Scientist: The target is an archaeal DUF5678 domain-containing protein: MGLTIEKSFQYFLDNNFDNYKEGEWIAIYEKNVIAHGLTLKKVLEKVKNEGKPLSKVLISKVKKTASYL

The starting antibody Fv is: VH: QVQLVQSGAEVKKPGSSVKVSCKASGYSSRYLYISWVRQAPGQGLEYLGYIDPSDGKTNYNDKFKGRVTITADKSTSTAYMELSSLRSEDTAVYYCARSFLLLFLAHFDVWGQGTMVTVSS VL: DVVMTQSPLSLPVTLGQPASISCRSSQSLLFGNEVSLLYWFQQRPGQSPRRLIYKASNRFSGVPDRFSGSGSGTDFTLKISRVEAEDVGVYYCMQALELPYTFGQGTKLEIK

Here is the predicted structure of the unmutated complex.
Amino acid sequence: MGLTIEKSFQYFLDNNFDNYKEGEWIAIYEKNVIAHGLTLKKVLEKVKNEGKPLSKVLISKVKKTASYL
Amino acid sequence: QVQLVQSGAEVKKPGSSVKVSCKASGYSSRYLYISWVRQAPGQGLEYLGYIDPSDGKTNYNDKFKGRVTITADKSTSTAYMELSSLRSEDTAVYYCARSFLLLFLAHFDVWGQGTMVTVSS
Amino acid sequence: DVVMTQSPLSLPVTLGQPASISCRSSQSLLFGNEVSLLYWFQQRPGQSPRRLIYKASNRFSGVPDRFSGSGSGTDFTLKISRVEAEDVGVYYCMQALELPYTFGQGTKLEIK
């Protein structure tokens, strides 16, 4: 049942990604970070090289400070 | 079970201000933002802006020309939207919604129940 | 701002029949030459909006498979294969390419 994007979104919600640098870009496919880097352009290139469709990938900047209320 | 519970309906006179609250409960993420959207009677949806509660940074729709202010109080898990210099065309239901400014997803996955603001003389 | 135009604005449909709603944007919503940042929402009478479709064609969890989205770039369509009584409400498209996010005018779906 799990749609790829829903798996990626749940993974994104369940993790803090503290092993990456603040402000670094990460790309998530299913339950994995499949690319990271200092610029969005580099991350998009890495996702393409991994052969994953952008429509199934979540991309965000890493934050180490809580946003939640 | 994430919920956004908004303050009650308000009746305001032109020229005054209104401040609507949006209290969040349930699990949260460091990547969430609170967005505000309004809907005038018989009209569509209009985006007002958002706040990132982690640092207080905001983005506002320029149509409101500085009349909108969005704030957050982490100690009470509450976000606020204040609209000043009210006009009759500001009569609307005001919604808060949880979103995540992910590159490919503008999530409004949880909405508040809405707050009716009526502006009349 | 990106202008979103929906048609029709009023859509009476016989129960069990298909429905189709069009949404057009004033500029392309394509990102990376691959992903159209177009979303569909449903608002039932007296309720807050809820998500239906993301990235033009992908259903959110819990959305029945009779709902489908299609289109790319500037022209998009929401289809309901067989309308049920619970589908009554207003449907909005929204672009998420640039801030401020903007919505279409809404399409009111009613059972005739």

How does it sit?

Colleague: Heavy-chain CDR3 covers target F9, F12, L58 and I59, heavy-chain CDR1 and CDR2 surround target K63, and the light chain meets target I5, E6 and L54. All structures and binding effects here are computed, not measured. Numbering is sequential along each chain, and residues without a chain label are the target's.

Scientist: Heavy-chain Y33 grazes K63, and light-chain S61 hydrogen-bonds to E6. Do heavy-chain Y33W and light-chain S61I make a better or worse binder?

Colleague: Neither; predicted binding stays comparable. Tryptophan makes no steady contact, while isoleucine touches L3 and E6, perhaps offsetting the lost hydrogen bonds.

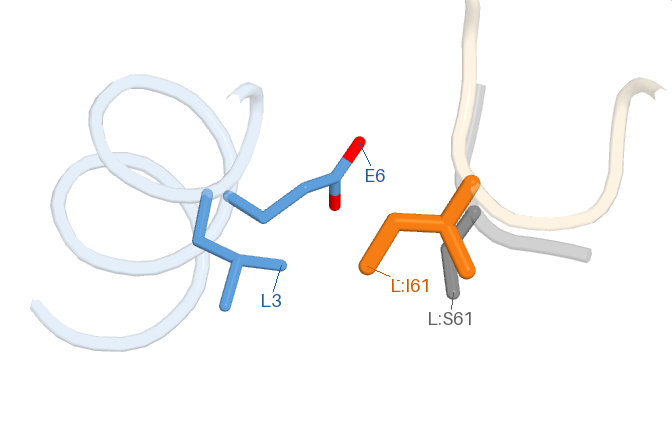
Light-chain S61I near target L3 and E6, with the old side chain gray, the new orange and target residues blue. Throughout, dashed lines are the polar contacts of just the one model drawn; the text goes by what most predictions agree on, which may be fewer bonds.

Scientist: Light-chain Y54 touches I5, and light-chain K55 bonds to S55's backbone. Do light-chain Y54P and K55E strengthen, weaken or preserve binding?

Colleague: They preserve it, by this prediction. Both lose their contacts, which therefore seem dispensable here.

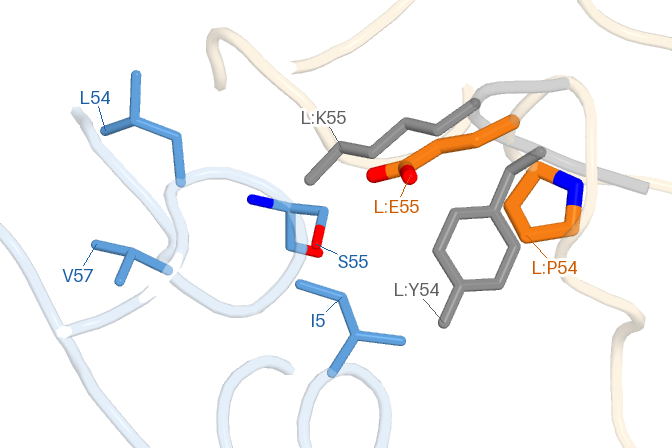
Light-chain Y54P and K55E near target I5 and S55.

Scientist: Heavy-chain R30 salt-bridges D18 and bonds to K63, while light-chain F31 touches L44. Assume heavy-chain R30L and light-chain F31Y. Is binding predicted to drop?

Colleague: Yes, it is. No reliable pose emerges, so blaming the lost charge is tentative.

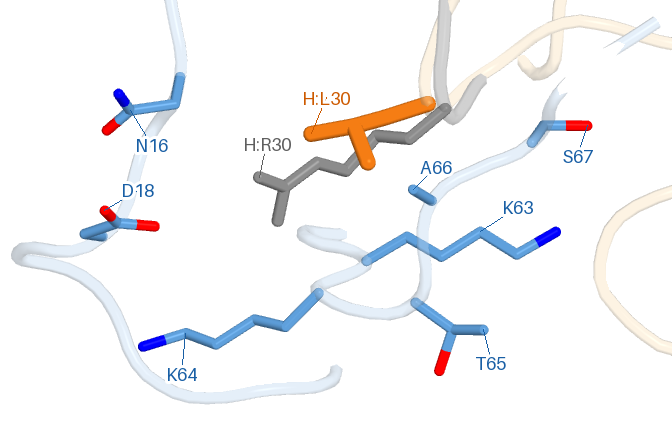
Heavy-chain R30L near target D18 and K63.

Scientist: Heavy-chain S29 grazes L13, and heavy-chain H107 touches F9. Would heavy-chain S29L and H107F improve the current lead?

Colleague: No, the predicted change is lateral. Leucine rests against L13 and phenylalanine adds I5, but heavy-chain R30 loses hydrogen bonds, possibly cancelling the gain.

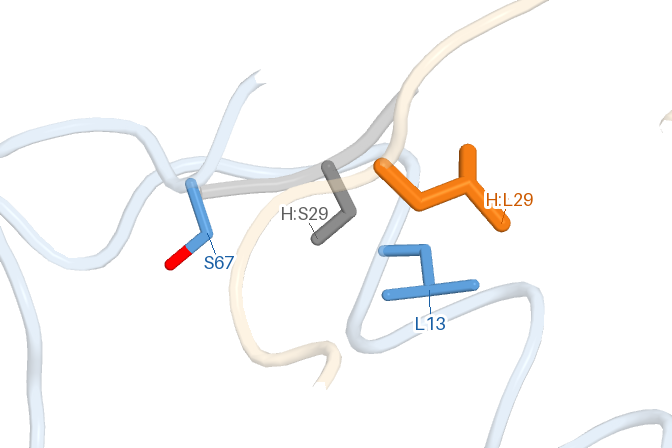
Heavy-chain S29L near target L13 and S67.

Scientist: Heavy-chain S28 touches Y68, and heavy-chain L102 meets F9, F12 and L58. Better or worse with heavy-chain S28T and L102T?

Colleague: Comparable, as modelled. The first threonine keeps Y68; the second trades F9 for S60, apparently an even exchange.

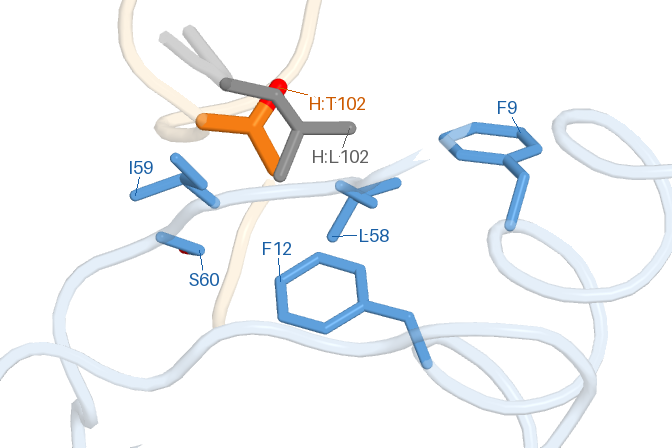
Heavy-chain L102T near target F9, F12 and S60.

Scientist: Heavy-chain L101 lacks steady contact, and heavy-chain L105 touches L58. What is your estimate for heavy-chain L101Q and L105F?

Colleague: They greatly strengthen predicted binding, and both carry forward. Glutamine hydrogen-bonds to S60 and K61's backbone, while phenylalanine adds I5. An amide plausibly suits the strand's polar groups, and a ring the hydrophobic patch, though this trial cannot divide the credit.

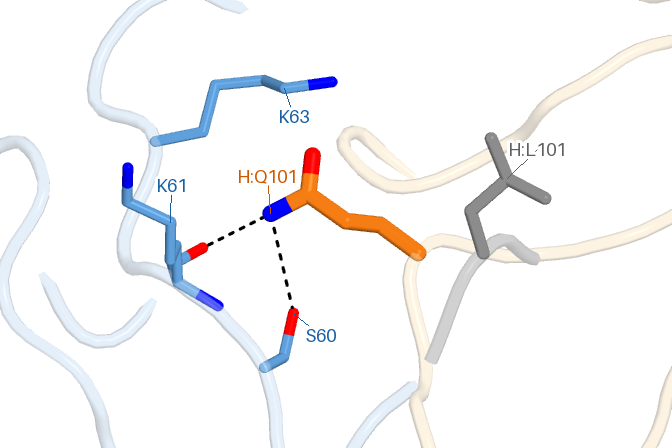
Heavy-chain L101Q near target S60 and K61.

Scientist: Assume heavy-chain L102T and F105H, where leucine meets F9, F12 and L58, and phenylalanine meets I5 and L58. Does binding drop?

Colleague: Yes, it is predicted to. Threonine again trades F9 for S60, and histidine keeps both neighbours. Since that threonine is tolerated earlier, histidine's polarity is the likelier cause.

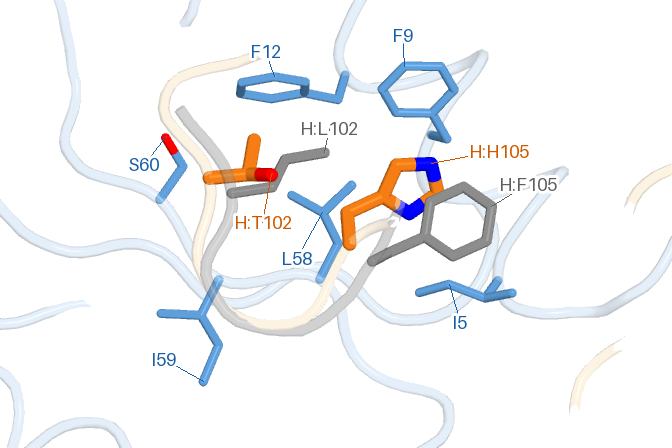
Heavy-chain L102T and F105H near target I5, F9 and L58.

Scientist: Heavy-chain S29 grazes L13, and heavy-chain L32 has no steady partner. Would heavy-chain S29D and L32M improve the current lead?

Colleague: No, a predicted setback. They gain backbone hydrogen bonds at Y68 and S67, but heavy-chain R30 lets go of K63, which may matter more than the target's tail.

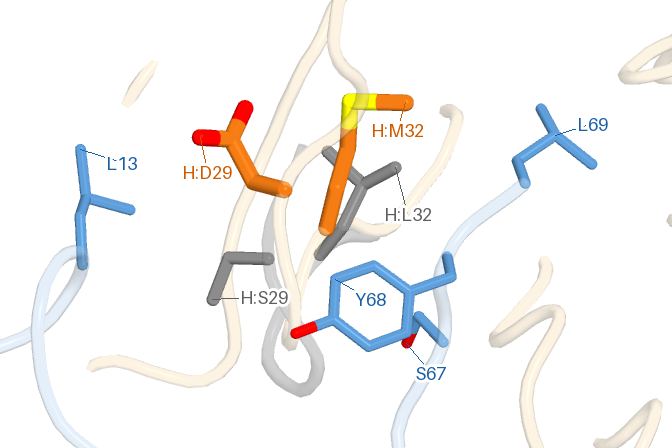
Heavy-chain S29D and L32M near target S67, Y68 and L69.

Scientist: Heavy-chain Y31 nestles against F12, F17 and V62 and bonds to the N16 and K63 backbones. Heavy-chain L103 touches W25, L40 and I59. Better or worse with heavy-chain Y31V and L103D?

Colleague: Far worse, as modelled. Valine keeps only F12, and aspartate loses all steady contact, including a backbone bond to I59. Valine is probably too small, and a charge ill suited to that hydrophobic surface.

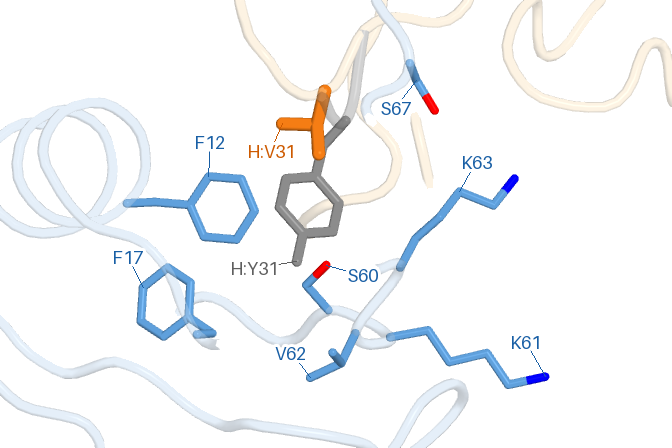
Heavy-chain Y31V near target F12, F17 and K63.

Scientist: Neither heavy-chain D55 nor heavy-chain S99 steadily contacts the target. Do heavy-chain D55N and S99T strengthen, weaken or preserve binding?

Colleague: They strengthen it, by this prediction, and join the current lead. Neither new residue engages the target, so contacts do not explain the gain.

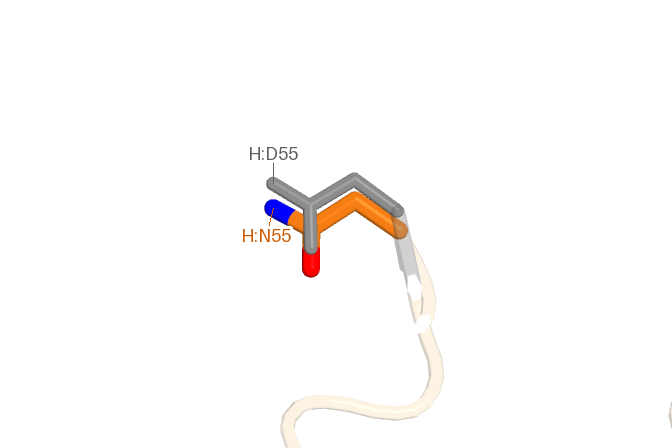
Heavy-chain D55N, with no target residue close enough to draw.

Scientist: Heavy-chain Y31 sits against F12 and F17, and light-chain E34 bonds to L54's backbone. Assume heavy-chain Y31Q and light-chain E34L. Does predicted binding drop?

Colleague: Yes, sharply. Glutamine touches F12 and K63 but loses F17 and both backbone bonds; leucine touches L54 without bonding. The missing tyrosine is again a suspect, though never changed alone.

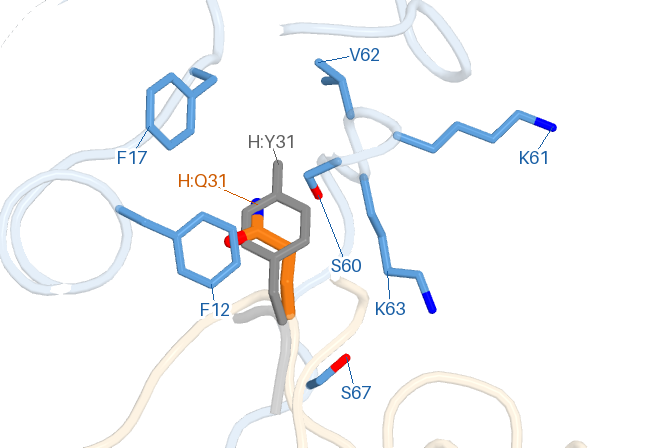
Heavy-chain Y31Q near target F12, F17 and K63.

Scientist: Heavy-chain S28 now bonds to L69's backbone, and heavy-chain S54 to K63. Would heavy-chain S28G and S54R be an improvement?

Colleague: No, a computed setback. Both bonds vanish, and arginine only grazes Y68. A long, positive side chain may fit poorly beside K63.

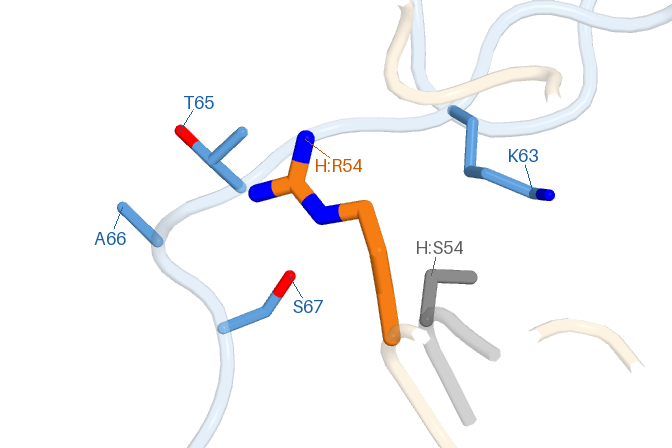
Heavy-chain S54R near target K63 and S67.

Scientist: Heavy-chain L103 touches L40 and I59, and light-chain G32 grazes K48. Do heavy-chain L103W and light-chain G32D make a better or worse binder?

Colleague: A better one, as predicted, and both carry forward. Tryptophan spans W25, I59, S60 and K61, keeping the I59 backbone bond, while aspartate salt-bridges K48. Broader packing and charge pairing could each contribute.

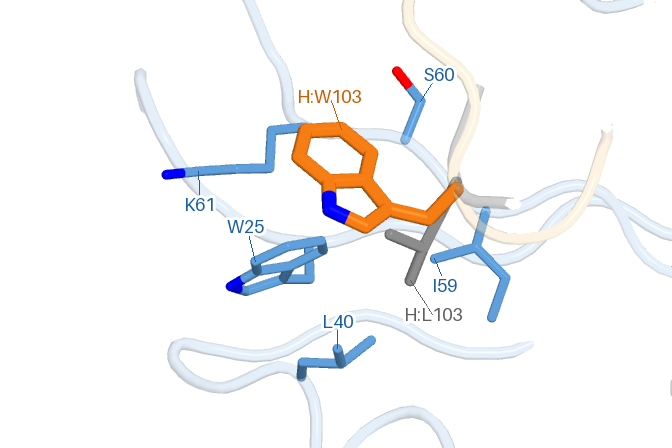
Heavy-chain L103W near target W25 and I59.

Scientist: That tryptophan covers W25 and I59, and heavy-chain Q101 bonds to S60 and K61. What is your estimate for heavy-chain Q101V and W103L?

Colleague: They greatly weaken predicted binding. Valine keeps only its backbone bond to S60, and leucine touches only W25, suggesting a loosened hold on the strand.

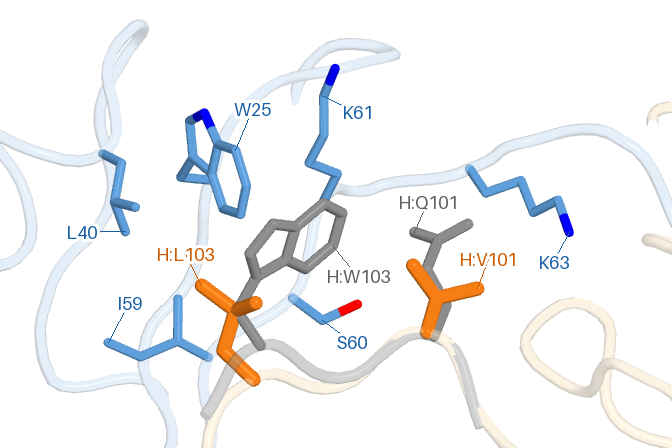
Heavy-chain Q101V and W103L near target W25, I59 and S60.

Scientist: Heavy-chain S54 bonds to K63, while light-chain Y54 touches I5 and bonds to K56. Assume heavy-chain S54F and light-chain Y54W. Does predicted binding drop?

Colleague: Yes, steeply. Phenylalanine lies along K63 to A66 and tryptophan keeps I5, but both bonds disappear, and heavy-chain Q101 loses bonds to S60 and K61. The added bulk may shift the interface.

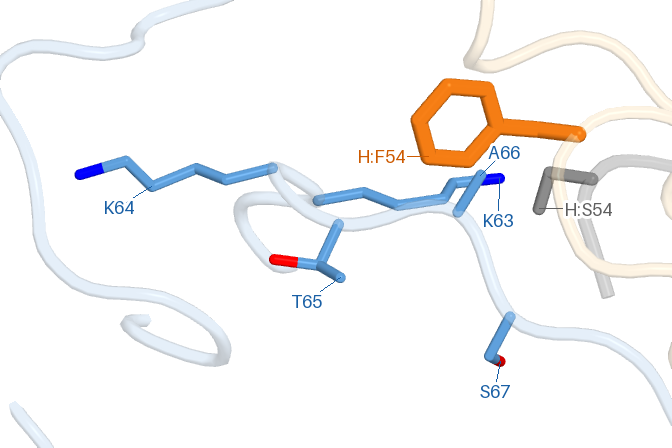
Heavy-chain S54F near target K63 to S67.

Scientist: Heavy-chain Q101 bonds to S60 and K61, and light-chain S61 touches E6. Would heavy-chain Q101W and light-chain S61H improve the current lead?

Colleague: No, a predicted setback. Histidine still touches E6. Tryptophan keeps the K61 bond and reaches K63, but loses the side-chain bond to S60, possibly the costlier change.

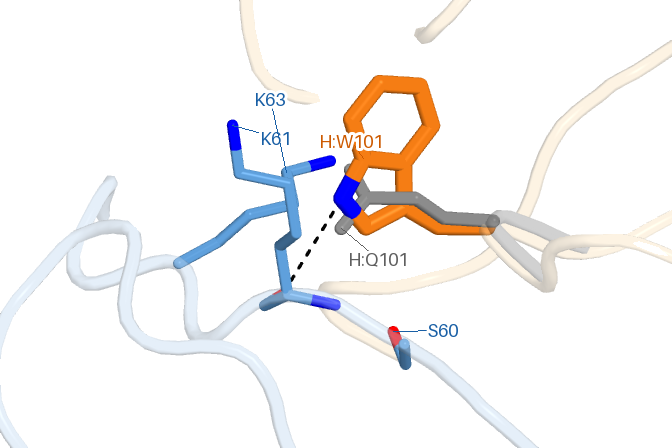
Heavy-chain Q101W near target S60, K61 and K63.

Scientist: Which design is best overall?

Colleague: The one with heavy-chain mutations D55N, S99T, L101Q, L103W and L105F, plus light-chain G32D. It is predicted to bind far better than the start, with a confidently modelled interface: VH: QVQLVQSGAEVKKPGSSVKVSCKASGYSSRYLYISWVRQAPGQGLEYLGYIDPSNGKTNYNDKFKGRVTITADKSTSTAYMELSSLRSEDTAVYYCARTFQLWFFAHFDVWGQGTMVTVSS VL: DVVMTQSPLSLPVTLGQPASISCRSSQSLLFDNEVSLLYWFQQRPGQSPRRLIYKASNRFSGVPDRFSGSGSGTDFTLKISRVEAEDVGVYYCMQALELPYTFGQGTKLEIK

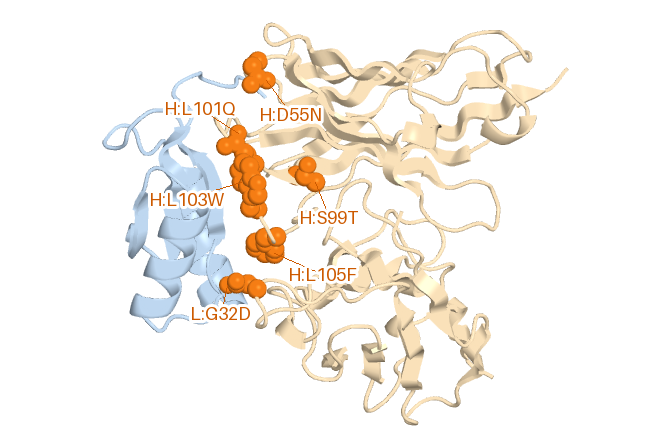
The final complex, with the target pale blue, the binder pale orange and changed side chains as orange spheres.

Scientist: What does this target want from a binder?

Colleague: Mutations come in pairs here, so individual roles are inferred. The predictions favor a heavy-chain CDR3 that grips the target strand from L58 to K61: a hydrogen-bonding glutamine at heavy-chain 101, and large aromatics at heavy-chain 103 and 105. Around target K63, they favor keeping heavy-chain R30 for its salt bridge to D18, heavy-chain Y31 for its ring and hydrogen bonds, and heavy-chain S54 small and polar. They also favor an acid at light-chain 32 facing K48 and, for unclear reasons, heavy-chain N55 with heavy-chain T99. They disfavor bulk at heavy-chain 54, charge or polarity at heavy-chain 103 and 105, and gaining the target's tail at the expense of K63.